# Design review: a nanobody against an MnmC-like methyltransferase domain protein

The target was a bacterial protein containing an MnmC-like methyltransferase domain. Its binding site combined two proline-containing loops with neighbouring helices and short stretches of strand.

Target sequence: MKSFKIDQVLTDDGSFTIRHPVYDEEFHSKTGARRETLELYMKASGYSEHLQNCHNPIGILDVGLGLGYNALMTIEFWMQSPGLTDLHMLSLEHTEALVEALTDPETAWKEGWSHEWKLWSQELKKNSASHWSCKLTHPLTGKTLYWSTQVGDARDANFEGCAFDFIWQDAFSSKKNPELWTPEWFSKIARASKPEVSLVTYSVARLVRDNLEAATWKQGRSVLRGLLLLTSRPSSRRPRAGAEAAAAGRAFGRRSSRPAPRGA

Starting nanobody (VHH): EVQVVESGGGLVQPGGSLRLSCAASGFSVDFSDLMLGWYRQAPGNQHERVAIISTFGLTWYPDSVKGRFTISRDNAKNTGYLQMNSLKSEDTAVYYCAAINLSGLGIAYWGQGTQVTVSS

Computed backbone of the complex, before any changes:
């Protein structure tokens, strides 16, 4: 048995520190521990709870598709939800070769993946030099996944028509893209997001926190060590009902101030 | 491949209760990996989803049965259940169990159905 247990990763207050080495290290031999860590992220971010309570389509920005772990765990939680709500996920990836490798059944880091993860990853189809996508319909609920991947410089990404509920700011593969940790970047993704959006990142660096604050992101409660949970407070430039009172933190969190009924 | 067989249907008076069972078998798929659903069809109507349970035990119900019907599973027995309480005449239908693995591309495996009749 792989010897990783959740309790060995978590502190007494339910937080933990995550380091993701290069994908070709001993990490492949510990795929079970990666899954447990990713499951904790989906719960701690509020995404798991949102799936239970939402009635509106769910928008997710996956910054830095990388090896695909965040995207596939996102899909798994959605597939497991018995609710009827569609999922729209936009993944950003600079390197097309990684997207090609993700869709290849023989790719080494996919060893140890579930049958389901392997099948879902292979559904992405190339539409153009810069765009891959797929559409999957859940056979019991009838709900649909719309998964798009834009290849290239993330700063050139087209967010027209997007309204994100969650942003995965992927620290695992974004080290090569320092431009995605700037106030300009964080302002761009905030403008494409719903007011109650949560941004989750593995980084706790002071510069990253300062840049988020400069882009009007309010640091929310810290639920896990090494995980920064944030909510968006749109600027007065956005077409909203003119009040920054929503940024006071009384309705702060991963969803609107009114919980949605489960299963509707 | 997965095969499912429903049982527990029958005739019951309004206000009564029935418990339906969905026995799953198949050598290629672990029951704990299956998502389960109960559906019903009355004569002249389309199929209606009446309960869904995930592999994690999360459930969904339409408003027409919420609070009266409860889906559950016993993974050790490879069996799902639908507890139907406070039955009404409009609950009269053939009830079907469906199972699917989480590939998202798999075929849902349907049982043959079991008749539930609510009549005084």
């Amino acid at each position: 048995m792989k010897s990783f247990k959740i309790d060995q990763v978590l502190t007494d207050d339910g937080s933990f520190t995550i380091r993701h080495p290069v994908y070709d290290e001993e990490f492949h031999s510990k795929t079970g521990a990666r899954r447990e860590t990713l499951e904790l992220y989906m719960k701690a971010s509020g995404y798991s709870e949102h799936l239970q309570n939402c009635h509106n389509p769910i928008g997710i920005l996956d910054v830095g598709l990388g090896l695909g772990y965040n995207a596939l765990m996102t899909i798994e939680f959605w597939m497991q939800s018995p609710g009827l709500t569609d999922l729209h996920m936009l993944s950003l990836e600079h390197t097309e070769a990684l997207v090609e490798a993700l869709t290849d059944p023989e790719t080494a880091w996919k060893e140890g993946w579930s049958h389901e993860w392997k099948l879902w990853s292979q559904e992405l189809k190339k539409n153009s030099a810069s765009h891959w996508s797929c559409k999957l319909t859940h056979p019991l609920t009838g709900k649909t996944l719309y998964w798009s991947t834009q290849v290239g410089d993330a700063r050139d990404a087209n967010f027209e028509g997007c309204a994100f509920d969650f942003i995965w700011q992927d620290a695992f593969s974004s080290k090569k893209n320092p431009e995605l940790w700037t106030p300009e970047w964080f302002s761009k993704i905030a403008r494409a997001s719903k007011p109650e959006v949560s941004l989750v990142t593995y980084s706790v660096a002071r510069l990253v926190r300062d840049n988020l604050e400069a882009a009007t992101w309010k640091q929310g409660r810290s639920v896990l060590r090494g995980l920064l949970l944030l909510t968006s407070r749109p600027s007065s430039r956005r077409p909203r009902a003119g009040a920054e009172a929503a940024a006071a933190g009384r309705a702060f969190g991963r969803r609107s101030s009114r919980p949605a009924p489960r299963g509707a | 491949e997965v095969q499912v067989v429903e049982s527990g249907g029958g005739l019951v008076q309004p206000g009564g209760s029935l418990r339906l069972s969905c026995a799953a078998s198949g050598f290629s798929v672990d029951f704990s990996d299956l998502m389960l659903g109960w559906y019903r069809q009355a004569p002249g109507n389309q199929h209606e989803r009446v309960a869904i349970i995930s592999t994690f035990g999360l459930t969904w119900y339409p408003d027409s049965v919420k609070g009266r019907f409860t889906i559950s599973r016993d993974n050790a027995k490879n069996t799902g259940y639908l507890q139907m309480n406070s039955l009404k005449s409009e609950d009269t239908a053939v009830y079907y169990c469906a199972a699917i693995n989480l590939s998202g591309l798999g075929i849902a495996y349907w049982g043959q159905g079991t008749q539930v009749t609510v009549s005084s």

Every structure and binding effect described here was computed, and none was measured. Numbering runs sequentially along each chain, without an antibody scheme. Each design was built from and compared with the incumbent, the best design up to that point.

## CDR3 against the target's Pro139 loop

The first design carried p.Ile100Ala, replacing a CDR3 isoleucine that rested against target Pro139 and Leu140. For this binder, the replacement was predicted to help binding greatly, and it became the incumbent. Alanine kept both partners while the pose shifted and binder Met35 left target Pro82 and Leu140. The smaller side chain probably let the nanobody settle more comfortably against the loop.

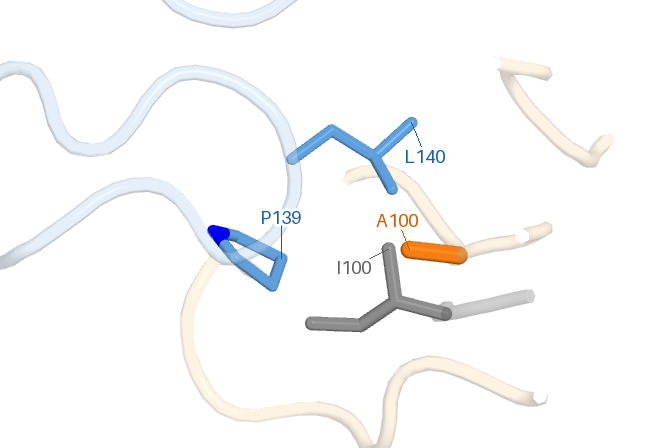
The p.Ile100Ala replacement, with the old side chain gray, the new one orange, and target Pro139 and Leu140 blue. In every panel, a dashed line is a polar contact in that particular model; the discussion ignores those that don't recur across predictions.

## CDR2 and CDR1 around target Gln80 and Pro82

In CDR2, p.Ile52Phe replaced an isoleucine that bridged the two target loops at Pro82 and Thr141. This variant was expected to bind more weakly than the incumbent. Phenylalanine reached target Gln80, Pro82 and Leu140, but in the shifted pose binder Arg49 lost its hydrogen bond to the target Thr141 backbone, and binder Trp60 left target Leu84. Binder Asp33 also approached the like-charged target Glu116. The ring was probably too bulky.

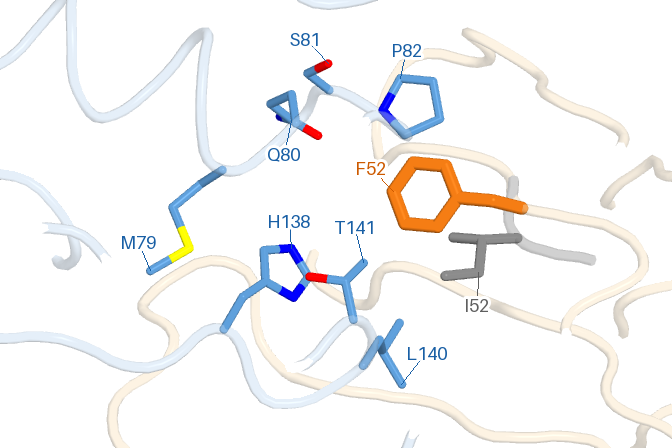
The p.Ile52Phe replacement among target residues including Gln80, Pro82, Leu140 and Thr141.

Next, p.Ile52Val shortened the same bridging side chain by one carbon. The variant's modelled grip on the target loosened. The pose shifted, and valine held target Pro82 but not Thr141, suggesting that it was too short to span the loops.

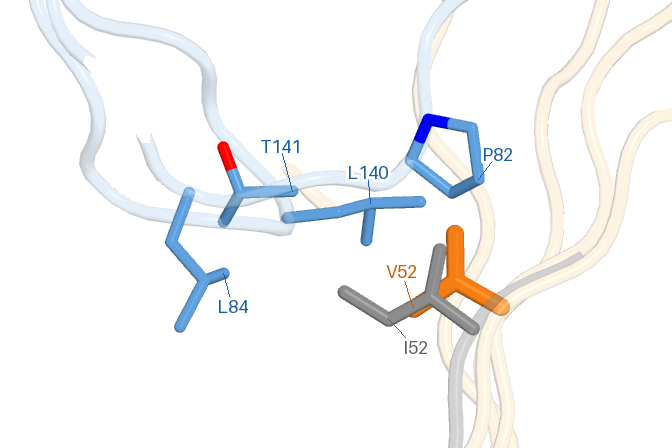
The p.Ile52Val replacement with target Pro82, Leu84, Leu140 and Thr141.

With p.Leu58Phe, an aromatic ring replaced a CDR2 leucine lying on target Pro82. Weaker binding was computed. Phenylalanine still met that proline, but the pose moved, perhaps to accommodate the larger, stiffer side chain.

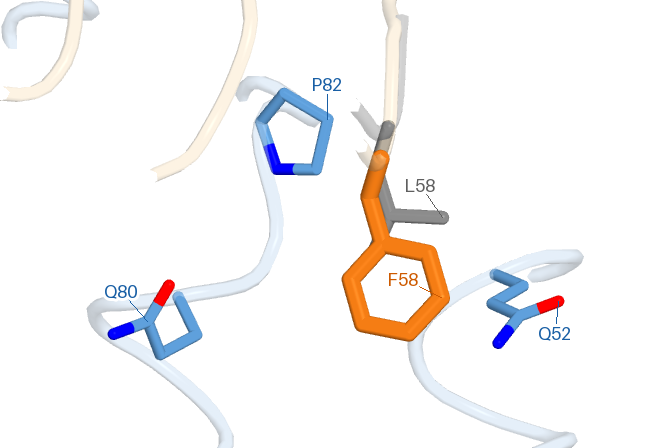
The p.Leu58Phe replacement with target Gln52, Gln80 and Pro82.

The following design paired p.Asp33Lys in CDR1 with p.Ser54Asn in CDR2. The aspartate had no stable target partner, and the serine only grazed target Gln80. Together the replacements were predicted to help binding, and both entered the incumbent. Asn54 lay against Gln80 and hydrogen-bonded to its backbone, while Lys33 brushed target Glu116 and binder Ala100 eased off target Pro139. The new bond or the better charge match could have contributed, but neither replacement was tested alone.

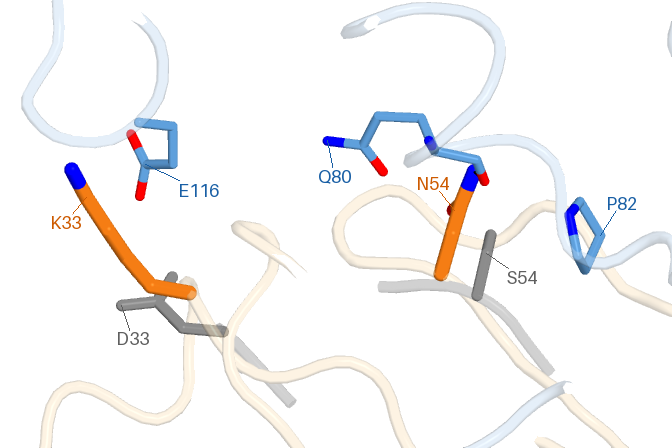
The p.Ser54Asn and p.Asp33Lys replacements with target Gln80, Pro82 and Glu116.

## The CDR3 and CDR1 margins

Two CDR3 replacements, p.Asn101Ser and p.Gly104Asp, came together. The asparagine had skimmed target His138, and the glycine had lightly met target Met79 and Thr137 through Pro139. Binding was expected to be on par with the incumbent, which stayed. Neither new residue held a lasting contact. Binder Ile52, Ala100 and Ser103 gained packing on target Thr141, Pro139 and His115, respectively. However, Ser103 lost its backbone hydrogen bond to target Trp120, and binder Tyr39 its packing on target Leu140, so the changes may have cancelled.

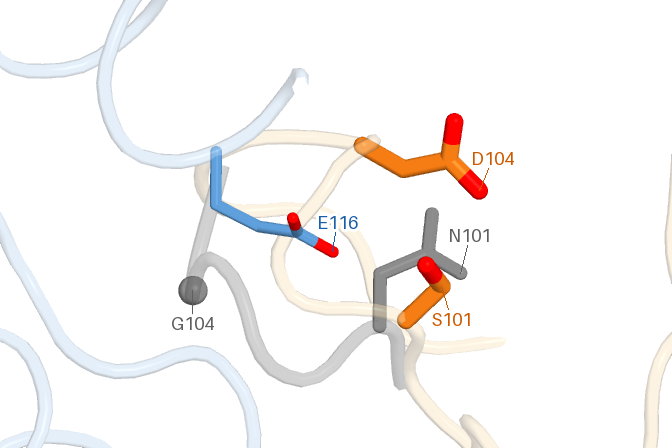
The p.Gly104Asp and p.Asn101Ser replacements with target Glu116, the old binder laid onto the new pose.

Another design combined p.Asn101Ser, again replacing the asparagine near target His138, with p.Asp30Pro at a CDR1 position lacking a regular target partner. The predicted grip neither tightened nor loosened, and neither replacement was kept. Pro30 remained unengaged, and Ser101 just reached target Pro139. Binder Ile52 and Ala100 gained packing on target Leu140 and Pro139, while binder Tyr39 and Leu105 lost theirs on target Leu140 and Leu136, apparently another even exchange.

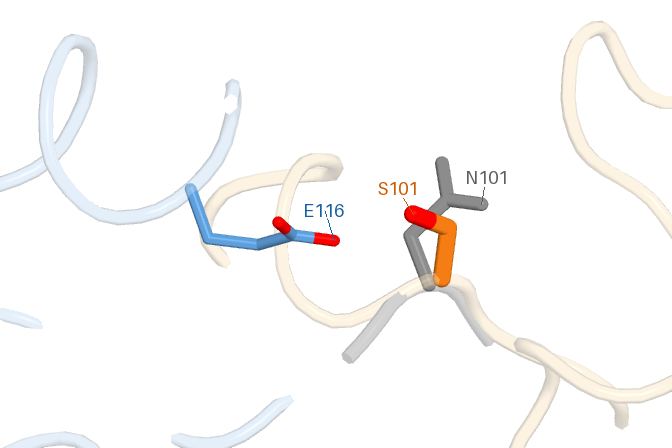
The p.Asn101Ser replacement with target Glu116.

Then p.Asn101Arg alone put a long, positive side chain where asparagine had skimmed target His138. Tighter binding was computed, and this design became the incumbent. Arginine only grazed target Pro139. Elsewhere, binder Ile52 gained packing on target Leu140 and Thr141, and binder Thr55 on target Gln80, while binder Arg49 and Leu105 left target Leu84 and Leu136. The benefit may have been indirect, since arginine's own contact did not explain it.

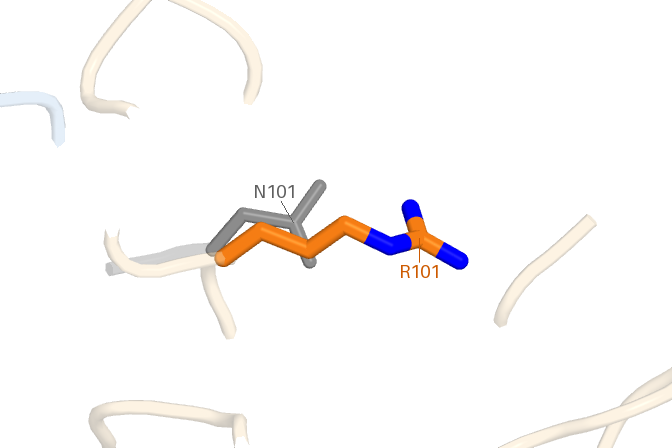
The p.Asn101Arg replacement, with no target residue close enough to be drawn.

The p.Gly106Ile design added a branched side chain where glycine had lightly met target Thr137 and Pro139. For this binder, it was predicted to hinder binding. Isoleucine merely brushed Pro139, and the contacts offered no clear cause. CDR3 may have needed glycine's small size or backbone freedom here.

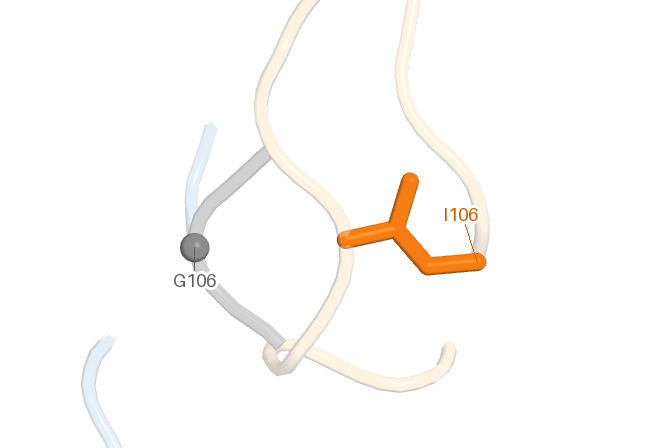
The p.Gly106Ile replacement, with the old binder laid onto the new pose and no target residue near enough to draw.

On its own, p.Gly104Asp replaced a glycine in glancing contact with target Met79, Thr137 and Pro139. The variant was expected to bind about as well as the incumbent and was not adopted. Aspartate found no stable partner. Binder Ser103 lost its backbone hydrogen bond to target Trp120, and binder Leu105 left target Leu119 and Glu123, suggesting that these helix contacts contributed little.

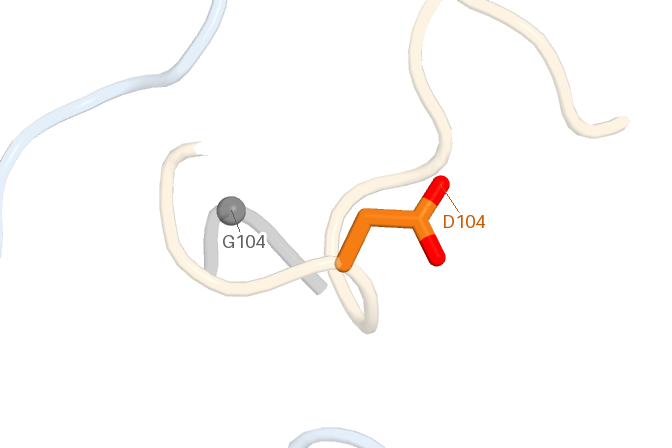
The p.Gly104Asp replacement, with the old binder overlaid on the new pose and no target residue within drawing range.

## CDR2, CDR1 and CDR3 across the two target loops

In CDR2, p.Trp60Phe replaced a tryptophan that covered target Pro82, Gly83 and Leu84. The modelled grip loosened. Phenylalanine retained only Pro82, while binder Ile52 and Thr55 lost packing on target Thr141 and Gln80. The broader indole ring probably suited this stretch of loop better.

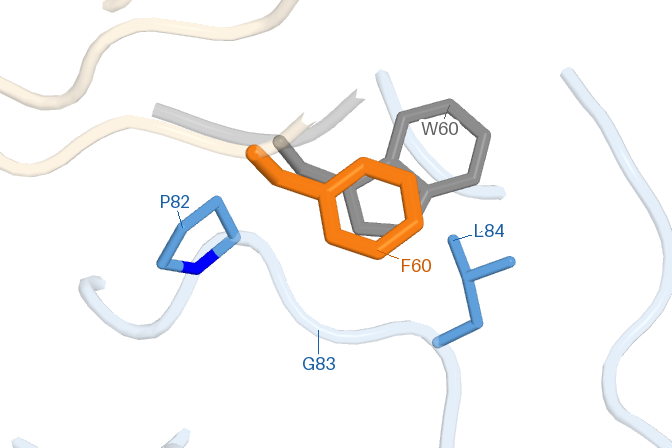
The p.Trp60Phe replacement with target Pro82, Gly83 and Leu84.

In CDR1, p.Leu36Lys put a charge in place of a leucine that scarcely reached target Leu140. Much weaker binding was computed. Lysine made the same faint contact, and binder Trp60 left target Gly83, too little to explain so large a drop. Leucine may have supported the nanobody's own hydrophobic packing, which a charge would disturb.

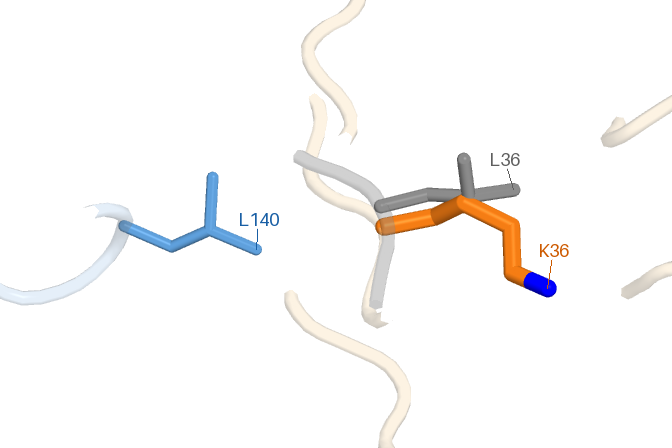
The p.Leu36Lys replacement with target Leu140.

With p.Leu58Asn, the leucine on target Pro82 became a polar residue of similar size. This was predicted to hinder binding. Asparagine still lay on the proline, though binder Leu102 lost its packing on target Trp120. An amide was probably a poorer partner for proline's nonpolar ring.

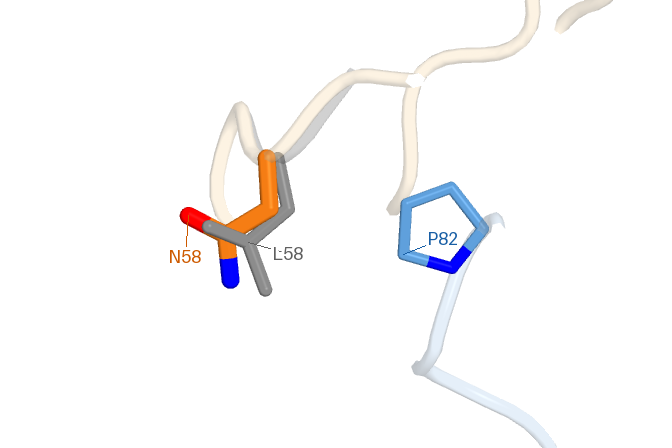
The p.Leu58Asn replacement with target Pro82.

At the same proline-facing position, p.Leu58Ser introduced a small hydroxyl side chain. The variant was expected to bind less strongly than the incumbent. Serine hardly reached target Pro82. Taken with phenylalanine and asparagine, this suggested a need for both moderate size and nonpolar character.

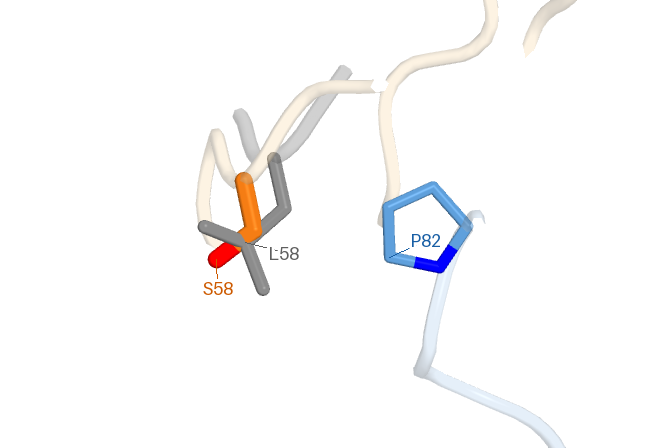
The p.Leu58Ser replacement with target Pro82.

The p.Ile52Gln design replaced an isoleucine that by now touched target Pro82, Leu140 and Thr141. Its predicted grip slackened. Glutamine kept Pro82 and Leu140 but missed Thr141, as phenylalanine and valine had. Binder Arg49 traded its hydrogen bond to the target Thr141 backbone for one to the Pro82 backbone, and binder Leu58 left that proline. Isoleucine's branched, nonpolar shape seemed to fit best between the loops.

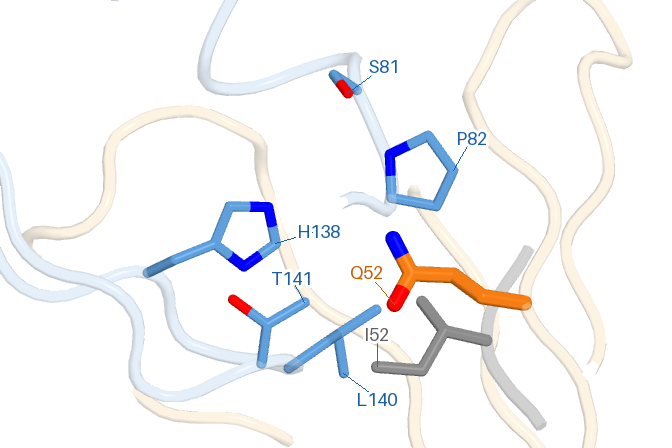
The p.Ile52Gln replacement with target Ser81, Pro82, His138, Leu140 and Thr141.

A further design joined p.Met35Val in CDR1 with p.Gly106Phe in CDR3. The methionine had rested on target His138 and Pro139, and the glycine had grazed target Thr137 and Pro139. Far weaker binding was computed. Val35 met target Leu140 instead, while Phe106 brushed target His115, Leu119 and Pro139. Binder Leu102 left target Glu116, gaining His138, Pro139 and a backbone hydrogen bond to Trp120. Binder Ile52 and Trp60 lost target Thr141 and Gly83. A shorter reach at position 35, crowding at 106, or both could have been responsible.

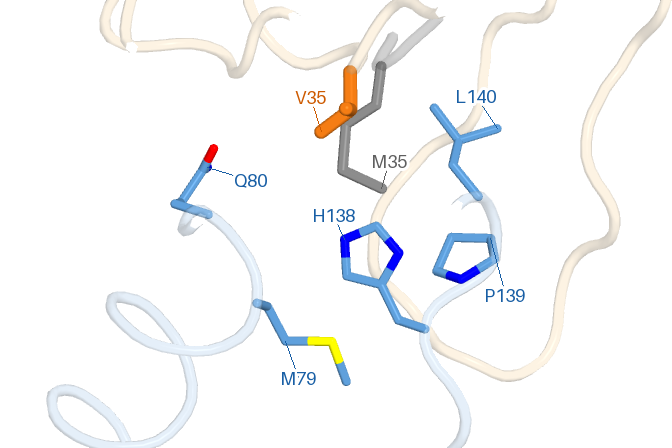
The p.Met35Val replacement with target Met79, Gln80, His138, Pro139 and Leu140.

## The whole interface

The best design carried p.Asp33Lys, p.Ser54Asn, p.Ile100Ala and p.Asn101Arg. It was predicted to bind far better than the start, with a confidently modelled interface.

Its sequence: EVQVVESGGGLVQPGGSLRLSCAASGFSVDFSKLMLGWYRQAPGNQHERVAIINTFGLTWYPDSVKGRFTISRDNAKNTGYLQMNSLKSEDTAVYYCAAARLSGLGIAYWGQGTQVTVSS

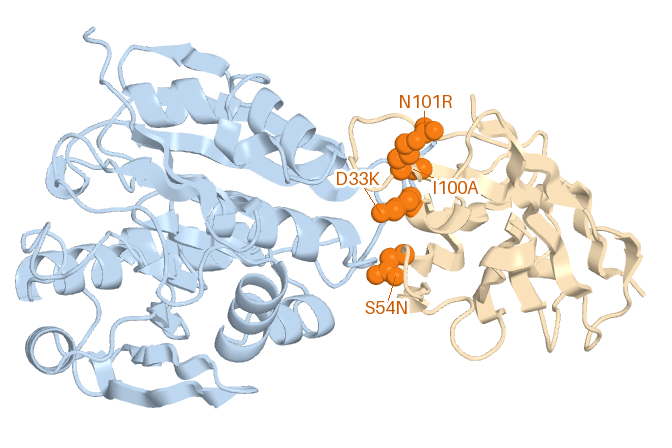
The whole final complex, with the target pale blue, the binder pale orange, and side chains differing from the start as orange spheres.

The predictions favored a binder that held both target loops. Around target Pro82, that meant binder Ile52 reaching across to target Thr141, a medium nonpolar Leu58 and a broad Trp60. Against the other loop, they favored a small Ala100, with binder Met35 alongside. Framework Tyr39 and Arg49, never varied, hydrogen-bonded to that loop's backbone. Binder Lys33 near target Glu116 and Asn54 at target Gln80 were favored as a pair, and binder Arg101 was favored despite little direct contact.

Binder positions 30 and 104 tolerated the replacements tried. The predictions argued against changing the size or polarity of binder residues 52 and 58, shrinking Trp60, placing a positive charge at Leu36, or adding bulk at Gly106.